A nanobody against a TerB family tellurite resistance protein

The binder covered a mostly helical surface of a tellurite resistance TerB family protein from Hyphomicrobiales, where leucines and small residues lay between charged loops and a helix rich in acidic side chains. All structures and binding effects described here were computed, and none of the designs was made or measured.

Target sequence, possibly a single domain: MSALQDGLIWTMVLASAADRDLSPAEVDTMRDLVEHLPVFRGFKADRLPTVTEACATALVADGGLDKVTAFIRKTVPKRFGETAYALACDLIASEGQVRDTEIGVLDLLAELFDIDSLTCAALETAARARYAKP

Starting nanobody, numbered sequentially rather than by an antibody scheme: QVQLQESGGGLVQAGGSLRLSCAVSGSTSGILVMDWYRQAPGKQRELVASLVLGRFTNYADSVKGRFTITRDNAKNTVYLQMNSLKPEDTAVYYCHAYQVLYRSGRPSQNYWGQGTQVTVSS

Here is the predicted structure of the unmutated complex.
């Protein structure tokens, strides 16, 4: 449970911070997801800064993306691959404007978890709908 | 669909520098990884440097601190800056691209350039 939760948090950090530092809005979105989604039940919210910083630190090191993706593959079972993809979509959609790097992360996750193209499109559409602004 | 064209190879004295270029053209959407490989006579092709998602770098131990991979998005070109060159760096250098199209339901593709010779004299 804790390892799965850490892996899902790393997935969200990867989607958000692949090309830059996390924004305050991304941090707020990540906190909301961790506090409300059933997959994070029992996660101690005061751990979130530590877990996100560990991922961010790993990403900037030489070979860091390989290390981050290996951690996600190890900690997130295939049956939660769609959950990981959906969380990444939520972080991307919460910023309003999608960057090429973020699309690249979605491609990486789809391949990592063998998520078919119809499911990818459905999860992306759902995230855009949920984060649509008035 | 993707074409890779290397340039910048040549003869250089040990301790010198050289910059390789890899021009990328064609259907470049979904290129996740750009790499430089090299192959010396009688040796297996080996990874030298990787650039993943246009940002994340990885280097072979033998070139760390001496080689730098970068990208110029405006020119759609990837560079390998090679400093402090040694005779052991003598090889054909290949540009490689890994294109992921999984979200489109298509298989991922690998593309290779023709290679450029780097020769480092002692």
């Amino acid at each position: 449970m804790s390892a799965l939760q850490d892996g899902l948090i790393w997935t969200m950090v990867l989607a958000s911070a692949a090309d830059r530092d996390l924004s305050p809005a991304e941090v707020d979105t990540m906190r909301d997801l961790v506090e409300h989604l059933p997959v994070f039940r029992g996660f101690k919210a005061d751990r979130l800064p530590t877990v996100t910083e560990a991922c961010a630190t790993a990403l900037v090191a030489d070979g860091g993306l390989d290390k981050v993706t290996a951690f996600i593959r190890k900690t997130v079972p295939k049956r939660f691959g769609e959950t990981a993809y959906a969380l990444a979509c939520d972080l991307i959609a919460s910023e309003g404007q999608v960057r090429d790097t973020e699309i690249g992360v979605l491609d990486l996750l789809a391949e990592l978890f063998d998520i078919d193209s119809l499911t990818c499109a459905a999860l992306e559409t759902a995230a855009r709908a949920r984060y649509a602004k008035p | 669909q993707v074409q890779l064209q290397e340039s910048g190879g040549g003869l250089v004295q040990a301790g010198g520098s050289l910059r390789l270029s890899c021009a990328v053209s064609g259907s470049t959407s979904g290129i996740l990884v750009m790499d430089w490989y090299r192959q010396a006579p009688g040796k297996q092709r080996e990874l030298v440097a990787s650039l993943v998602l246009g940002r994340f770098t990885n280097y072979a131990d033998s070139v760390k601190g001496r080689f730098t991979i970068t990208r110029d998005n405006a020119k759609n070109t990837v560079y390998l800056q090679m400093n402090s060159l040694k005779p052991e760096d003598t090889a054909v250098y290949y540009c490689h691209a890994y294109q992921v199209l999984y979200r489109s339901g298509r298989p991922s593709q690998n593309y290779w350039g023709q290679g450029t010779q780097v020769t480092v004299s002692s």

At the outset, the binder's CDR1 loop touched target G104 and L108. CDR2 covered target L59 and L65 and reached the loop around D19, while CDR3 ran along the target from L106 to D114. Every replacement below was made in the binder, starting from the template, meaning the best design up to that point.

1. Y102→D came out far behind in the prediction. This CDR3 tyrosine had rested against target A110, E111 and D114, hydrogen-bonding to D114. With aspartate, the binder could not be placed reliably. Losing the ring and bringing a negative charge up to acidic neighbours probably both hurt.

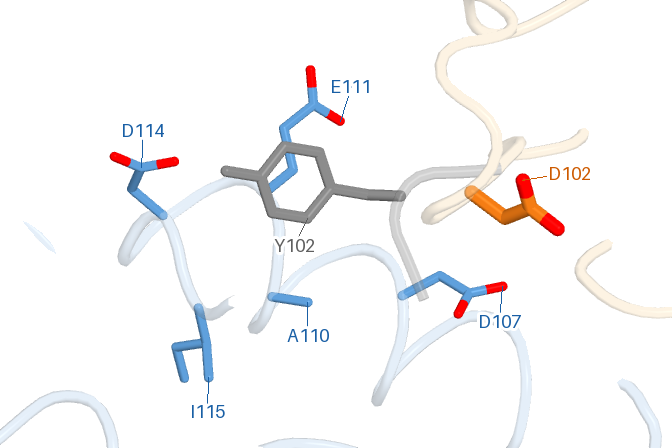
Y102→D near target A110, E111 and D114, with the old side chain gray, the new one orange and target residues blue. These views use one predicted model apiece and draw its polar contacts as dashes; the text goes by what most predictions agree on, which may be fewer bonds.

2. S104→Q left the modelled interaction about the same. Serine and glutamine alike only grazed target S117, so the longer side chain apparently found nothing useful at this edge of CDR3.

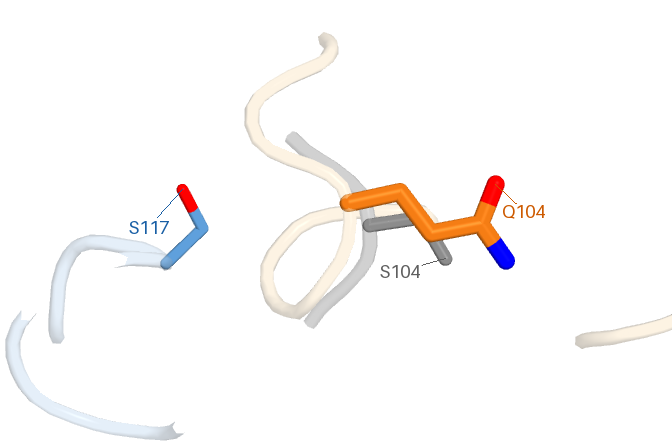
S104→Q beside target S117.

3. R103→Y was expected to be a weaker binder. The CDR3 arginine had formed salt bridges with target D107 and E124, hydrogen-bonded to Y85 and lain against L106 and D107. The variant's pose was uncertain, plausibly because a neutral ring could not stand in for a long, positive side chain between acids.

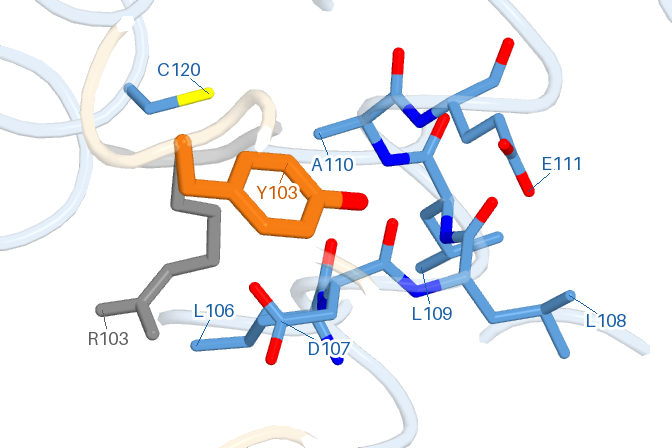
R103→Y laid onto the template's pose, near target L106, D107 and A110.

4. S104→K made no real difference to the prediction. Like serine, lysine just brushed target S117. Elsewhere, binder L53 gained a backbone hydrogen bond to target T101 and binder R55 bonded to the backbone of target D19, without a net benefit. The starting design remained the template.

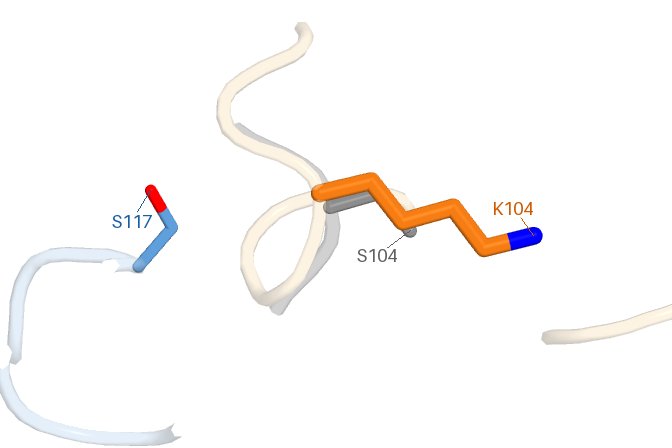
S104→K beside target S117.

5. With F56→M, the modelled interaction got weaker. The CDR2 phenylalanine had sat against target L59 and L65, whereas the methionine variant had no dependable placement. Methionine is also hydrophobic, which suggested that the ring's breadth and rigidity mattered.

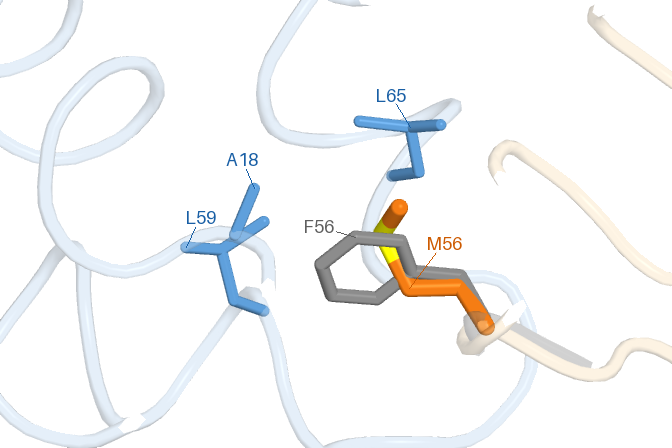
F56→M laid onto the template's pose, with target A18, L59 and L65.

6. Y102→E came out behind in the prediction. The tyrosine's contacts with target A110, E111 and D114 gave way to an uncertain pose. The setback was smaller than with aspartate, perhaps because a longer side chain can turn its charge away, but both results pointed to repulsion from the target's acids.

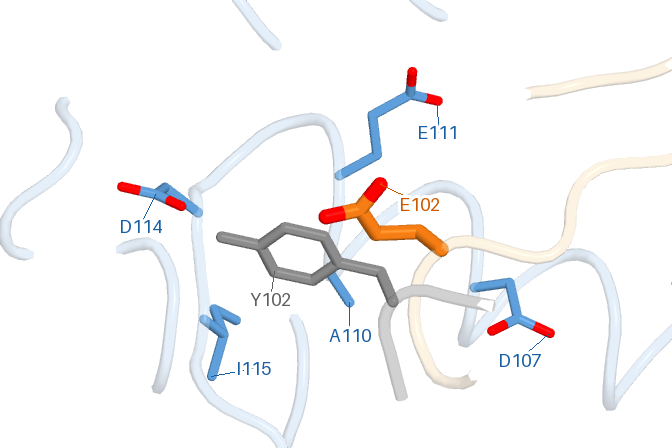
Y102→E near target A110, E111 and D114.

7. L32→G was expected to be a much weaker binder. The CDR1 leucine had covered target G104 and L108, and without it the complex could not be modelled with confidence. A glycine in a helix leaves a shallow hollow that leucine can fill. The replacement presumably left that hollow empty and may also have loosened the loop.

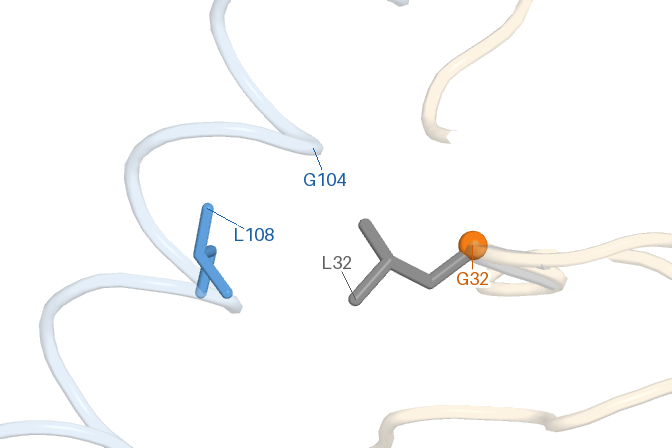
L32→G laid onto the template's pose, with target G104 and L108.

8. V52→L came out ahead in the prediction and became the template. In CDR2, valine had reached only target L65, while leucine also met L59 and G64. CDR1 gained contacts too: binder T28 hydrogen-bonded to target D100, binder G30 paired with the backbone of that residue, and binder S29 settled against target I103. Binder Y102 no longer lay against target D114 but kept its hydrogen bond. The gain may have come from this wider reseating as much as from the larger side chain.

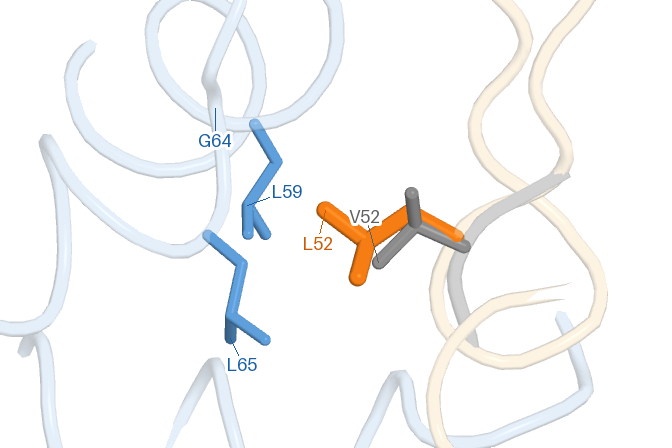
V52→L with target L59, G64 and L65, the old binder laid onto the new pose.

9. Y98→F finished about level in the prediction. In the new template, this CDR3 tyrosine only skimmed target L65, and phenylalanine made no consistent contact. Binder R55 picked up a hydrogen bond to the backbone of target A17. The tyrosine's hydroxyl seemed dispensable in this pose, and the template was unchanged.

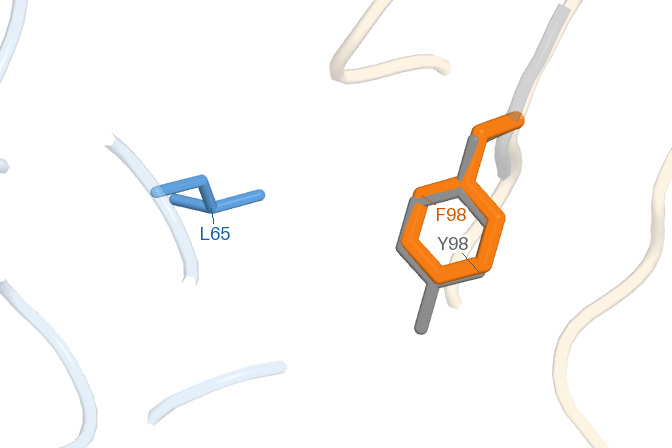
Y98→F near target L65.

10. The modelled interaction weakened with F56→I. The ring had by then been nestled among target A17, A56, L59 and V60. Isoleucine kept L59 and V60 but traded the alanines for D19. Binder L53 moved against target A17, binder S29 lost target I103, and binder R55 came near the like charge of target R99. As with methionine, an aliphatic side chain appeared to fill this site less well than the ring.

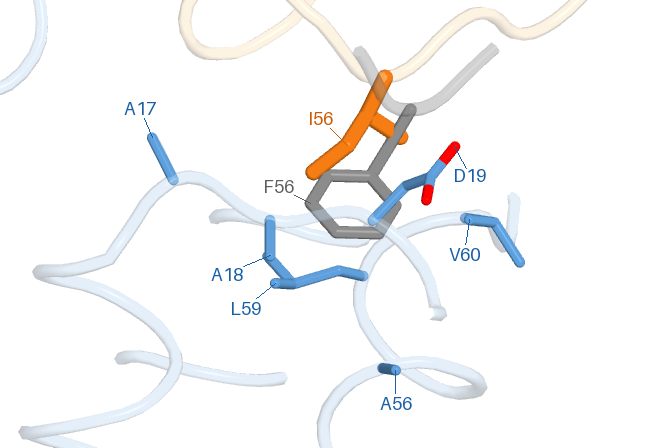
F56→I among target A17, D19, A56, L59 and V60.

11. L53→I, Y102→F and S104→R together were expected to give a weaker binder. Binder L53 had touched target A18 and paired with the backbone of D19, whereas isoleucine touched target L14 and made a backbone hydrogen bond to T101. Phenylalanine stayed against target A110 and E111 but lost the hydrogen bond to D114. Arginine turned a faint contact with target D107 into a salt bridge, and binder R55 bonded to the backbone of target A18. The losses may have outweighed these gains, though no single replacement could be blamed.

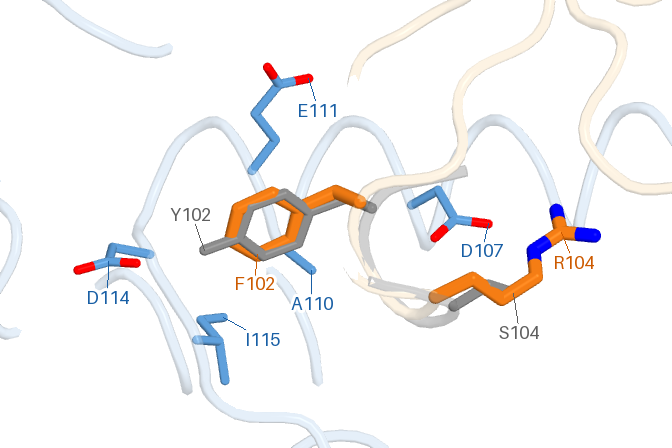
Y102→F and S104→R near target D107, A110, E111 and D114.

12. G54→D, R55→G and L101→N fell far behind in the prediction, with no reliable pose. Binder R55 had lain along target R20 and D21, forming a salt bridge with D21. Binder G54 had lightly touched target A18, D19 and T101, and binder L101 had grazed target D107. Removing a positive charge while adding a negative one beside an acidic loop was a likely cause, but the replacements were not tested separately.

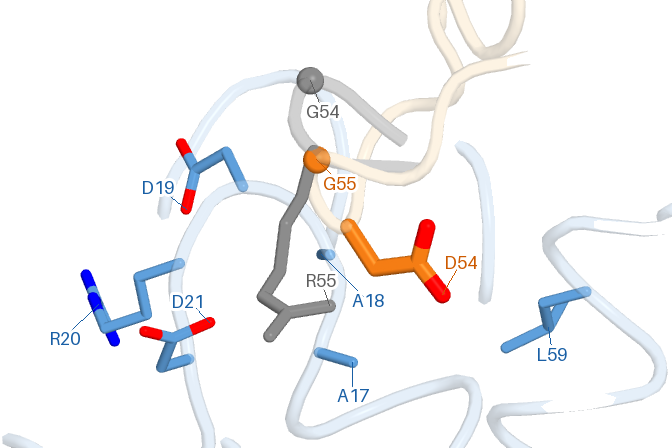
R55→G and G54→D laid onto the template's pose, near target A18, D19, R20 and D21.

13. L52→N weakened the modelled interaction. Leucine had fitted against target L59, G64 and L65, while asparagine made only glancing contact with L59 and L65. The side chains are similar in size, so the polar amide was probably a poor match for this nonpolar patch.

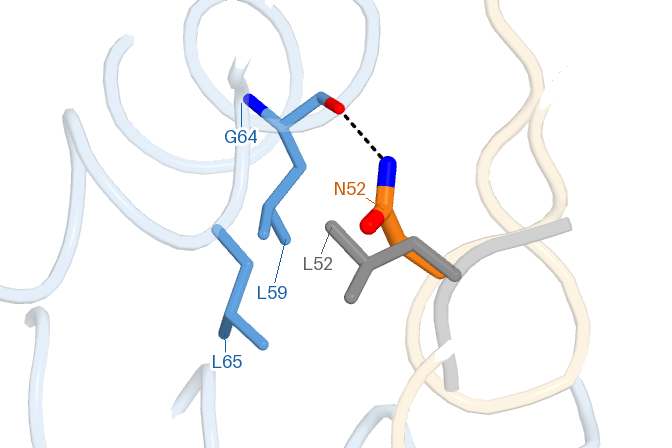
L52→N with target L59, G64 and L65.

14. The variant combining I31→V, L52→S and R103→K was expected to be a far weaker binder, and its placement was uncertain. Binder I31 had merely brushed target D100 and T101, but binder L52 had covered the patch around target L65. Binder R103 had bridged target D107 and E124, touched L106 and C120, and bonded to the backbone of I103. Serine is small and polar, and lysine keeps arginine's charge without its broad hydrogen-bonding head. Either change could have contributed.

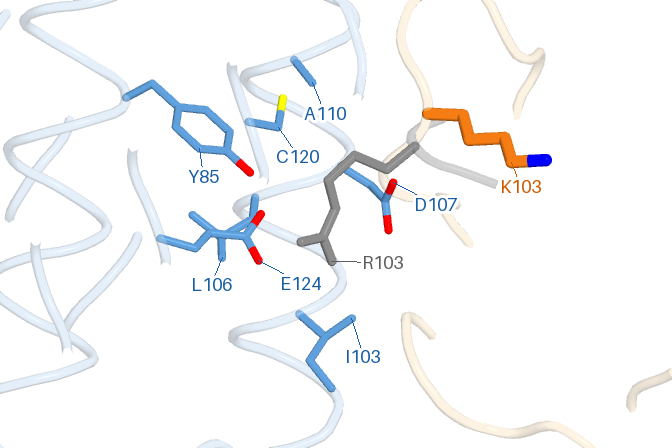
R103→K laid onto the template's pose, among target I103, L106, D107, C120 and E124.

15. With S29→A, the modelled interaction got stronger, and this variant became the template. The CDR1 serine had hydrogen-bonded to target D100 and touched I103, and alanine kept only the contact with I103. A methyl group may have suited that isoleucine better, and an exposed hydrogen bond is often worth little because water can replace it.

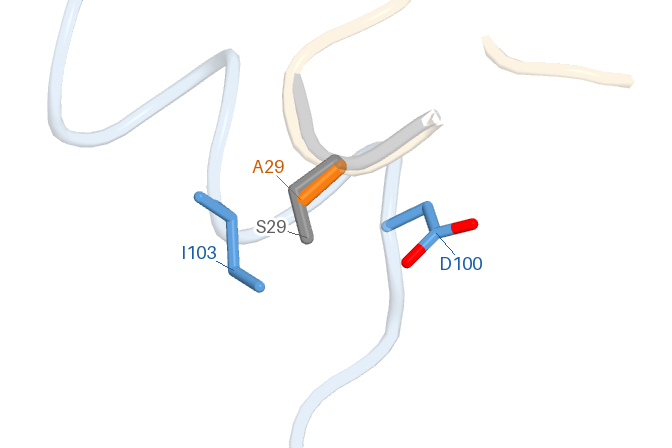
S29→A beside target D100 and I103.

16. I31→V, V33→E and Y102→R came out ahead in the prediction and were all carried forward. Valine brushed target D100 and T101 as isoleucine had, while glutamate gave up a faint contact with target L65. Arginine kept the tyrosine's contacts with target D107, A110 and E111, formed a salt bridge with D114 and bonded to the backbone of I115. Binder V100 gained target L108. Binder R103 now leaned on target I103 but lost L106 and its hydrogen bonds to Y85 and the I103 backbone. Charge pairing at binder position 102 was an attractive explanation, consistent with the acids tried there, but no variant isolated it.

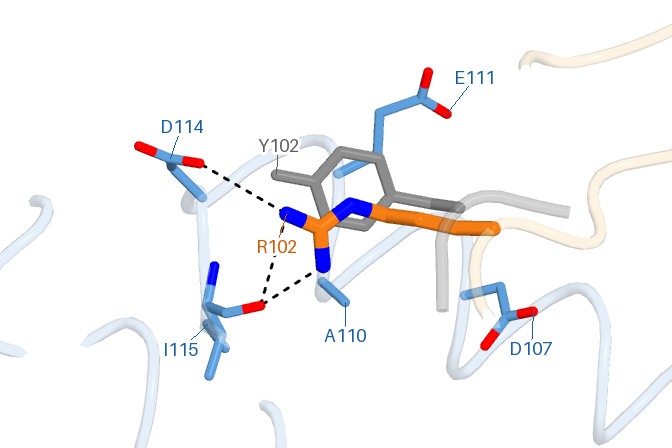
Y102→R among target D107, A110, E111, D114 and I115.

17. N58→G was expected to be a much weaker binder. The CDR2 asparagine had only skirted target V60, A61 and D62, and glycine had no lasting contact. Such light contacts did not explain so large a drop, although glycine may have made CDR2 too flexible.

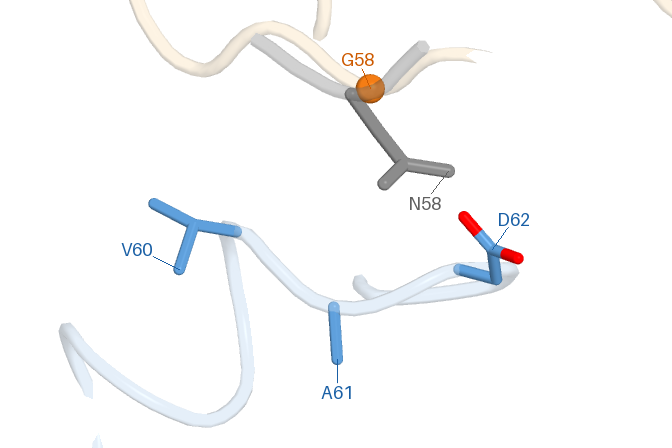
N58→G near target V60, A61 and D62.

18. L52→V left the prediction about unchanged, so the template kept leucine. Valine held target L65 but let go of L59 and G64. Binder L53 took over the contact with target L59 while losing its backbone pairing with target D19, and binder N58 met target A61. These neighbours may have compensated, and leucine's earlier advantage seemed to depend on the rest of the binder.

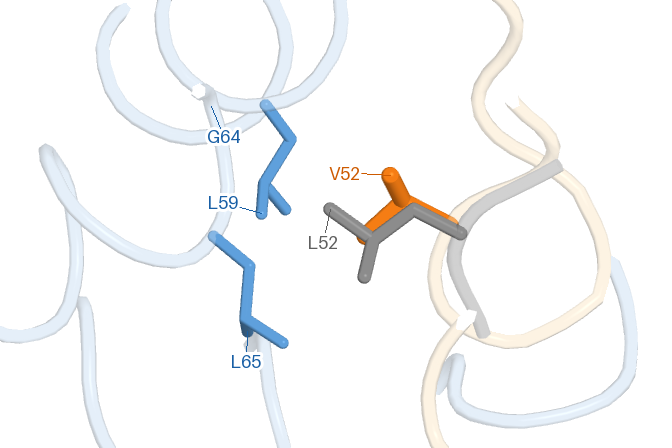
L52→V with target L59, G64 and L65.

The best design was variant 16, carrying S29→A, I31→V, V33→E, V52→L and Y102→R. It came out far ahead of the start in the prediction, with a confidently modelled interface.

Its sequence: QVQLQESGGGLVQAGGSLRLSCAVSGSTAGVLEMDWYRQAPGKQRELVASLLLGRFTNYADSVKGRFTITRDNAKNTVYLQMNSLKPEDTAVYYCHAYQVLRRSGRPSQNYWGQGTQVTVSS

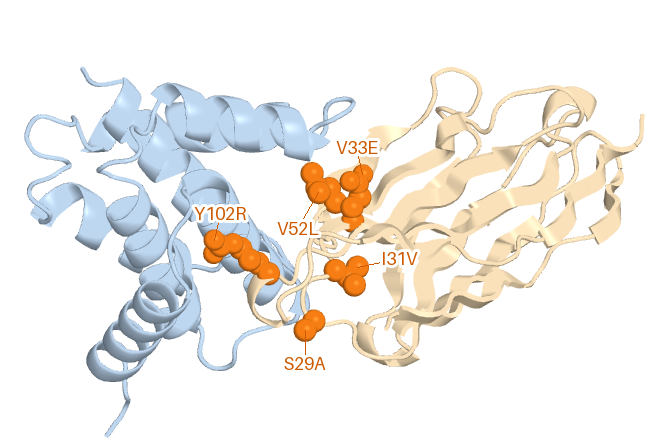
The whole final complex, with the target pale blue, the binder pale orange and side chains that differ from the start as orange spheres.

Across the nonpolar part of this target, the predictions favored hydrophobic cover. That meant leucine at binder position 32 over target G104, phenylalanine at binder position 56 among target A17, A56, L59 and V60, and leucine or, in the later template, valine at binder position 52 against target L65. Alanine was preferred to serine at binder position 29 beside target I103, while binder T28 and G30 held target D100 through hydrogen bonds.

Around that centre, the predictions favored arginines facing the target's acids. Binder R103 paired with target D107 and E124 and had the most direct support. Binder R102 paired with target D114 and binder R55 with target D21, though the evidence for both came from combined replacements.

The changes to avoid, by the same predictions, were acids at binder position 102, tyrosine at 103, a polar side chain at 52, methionine or isoleucine at 56, and glycine at 32 or 58. Single replacements at binder positions 98 and 104 offered no predicted gain.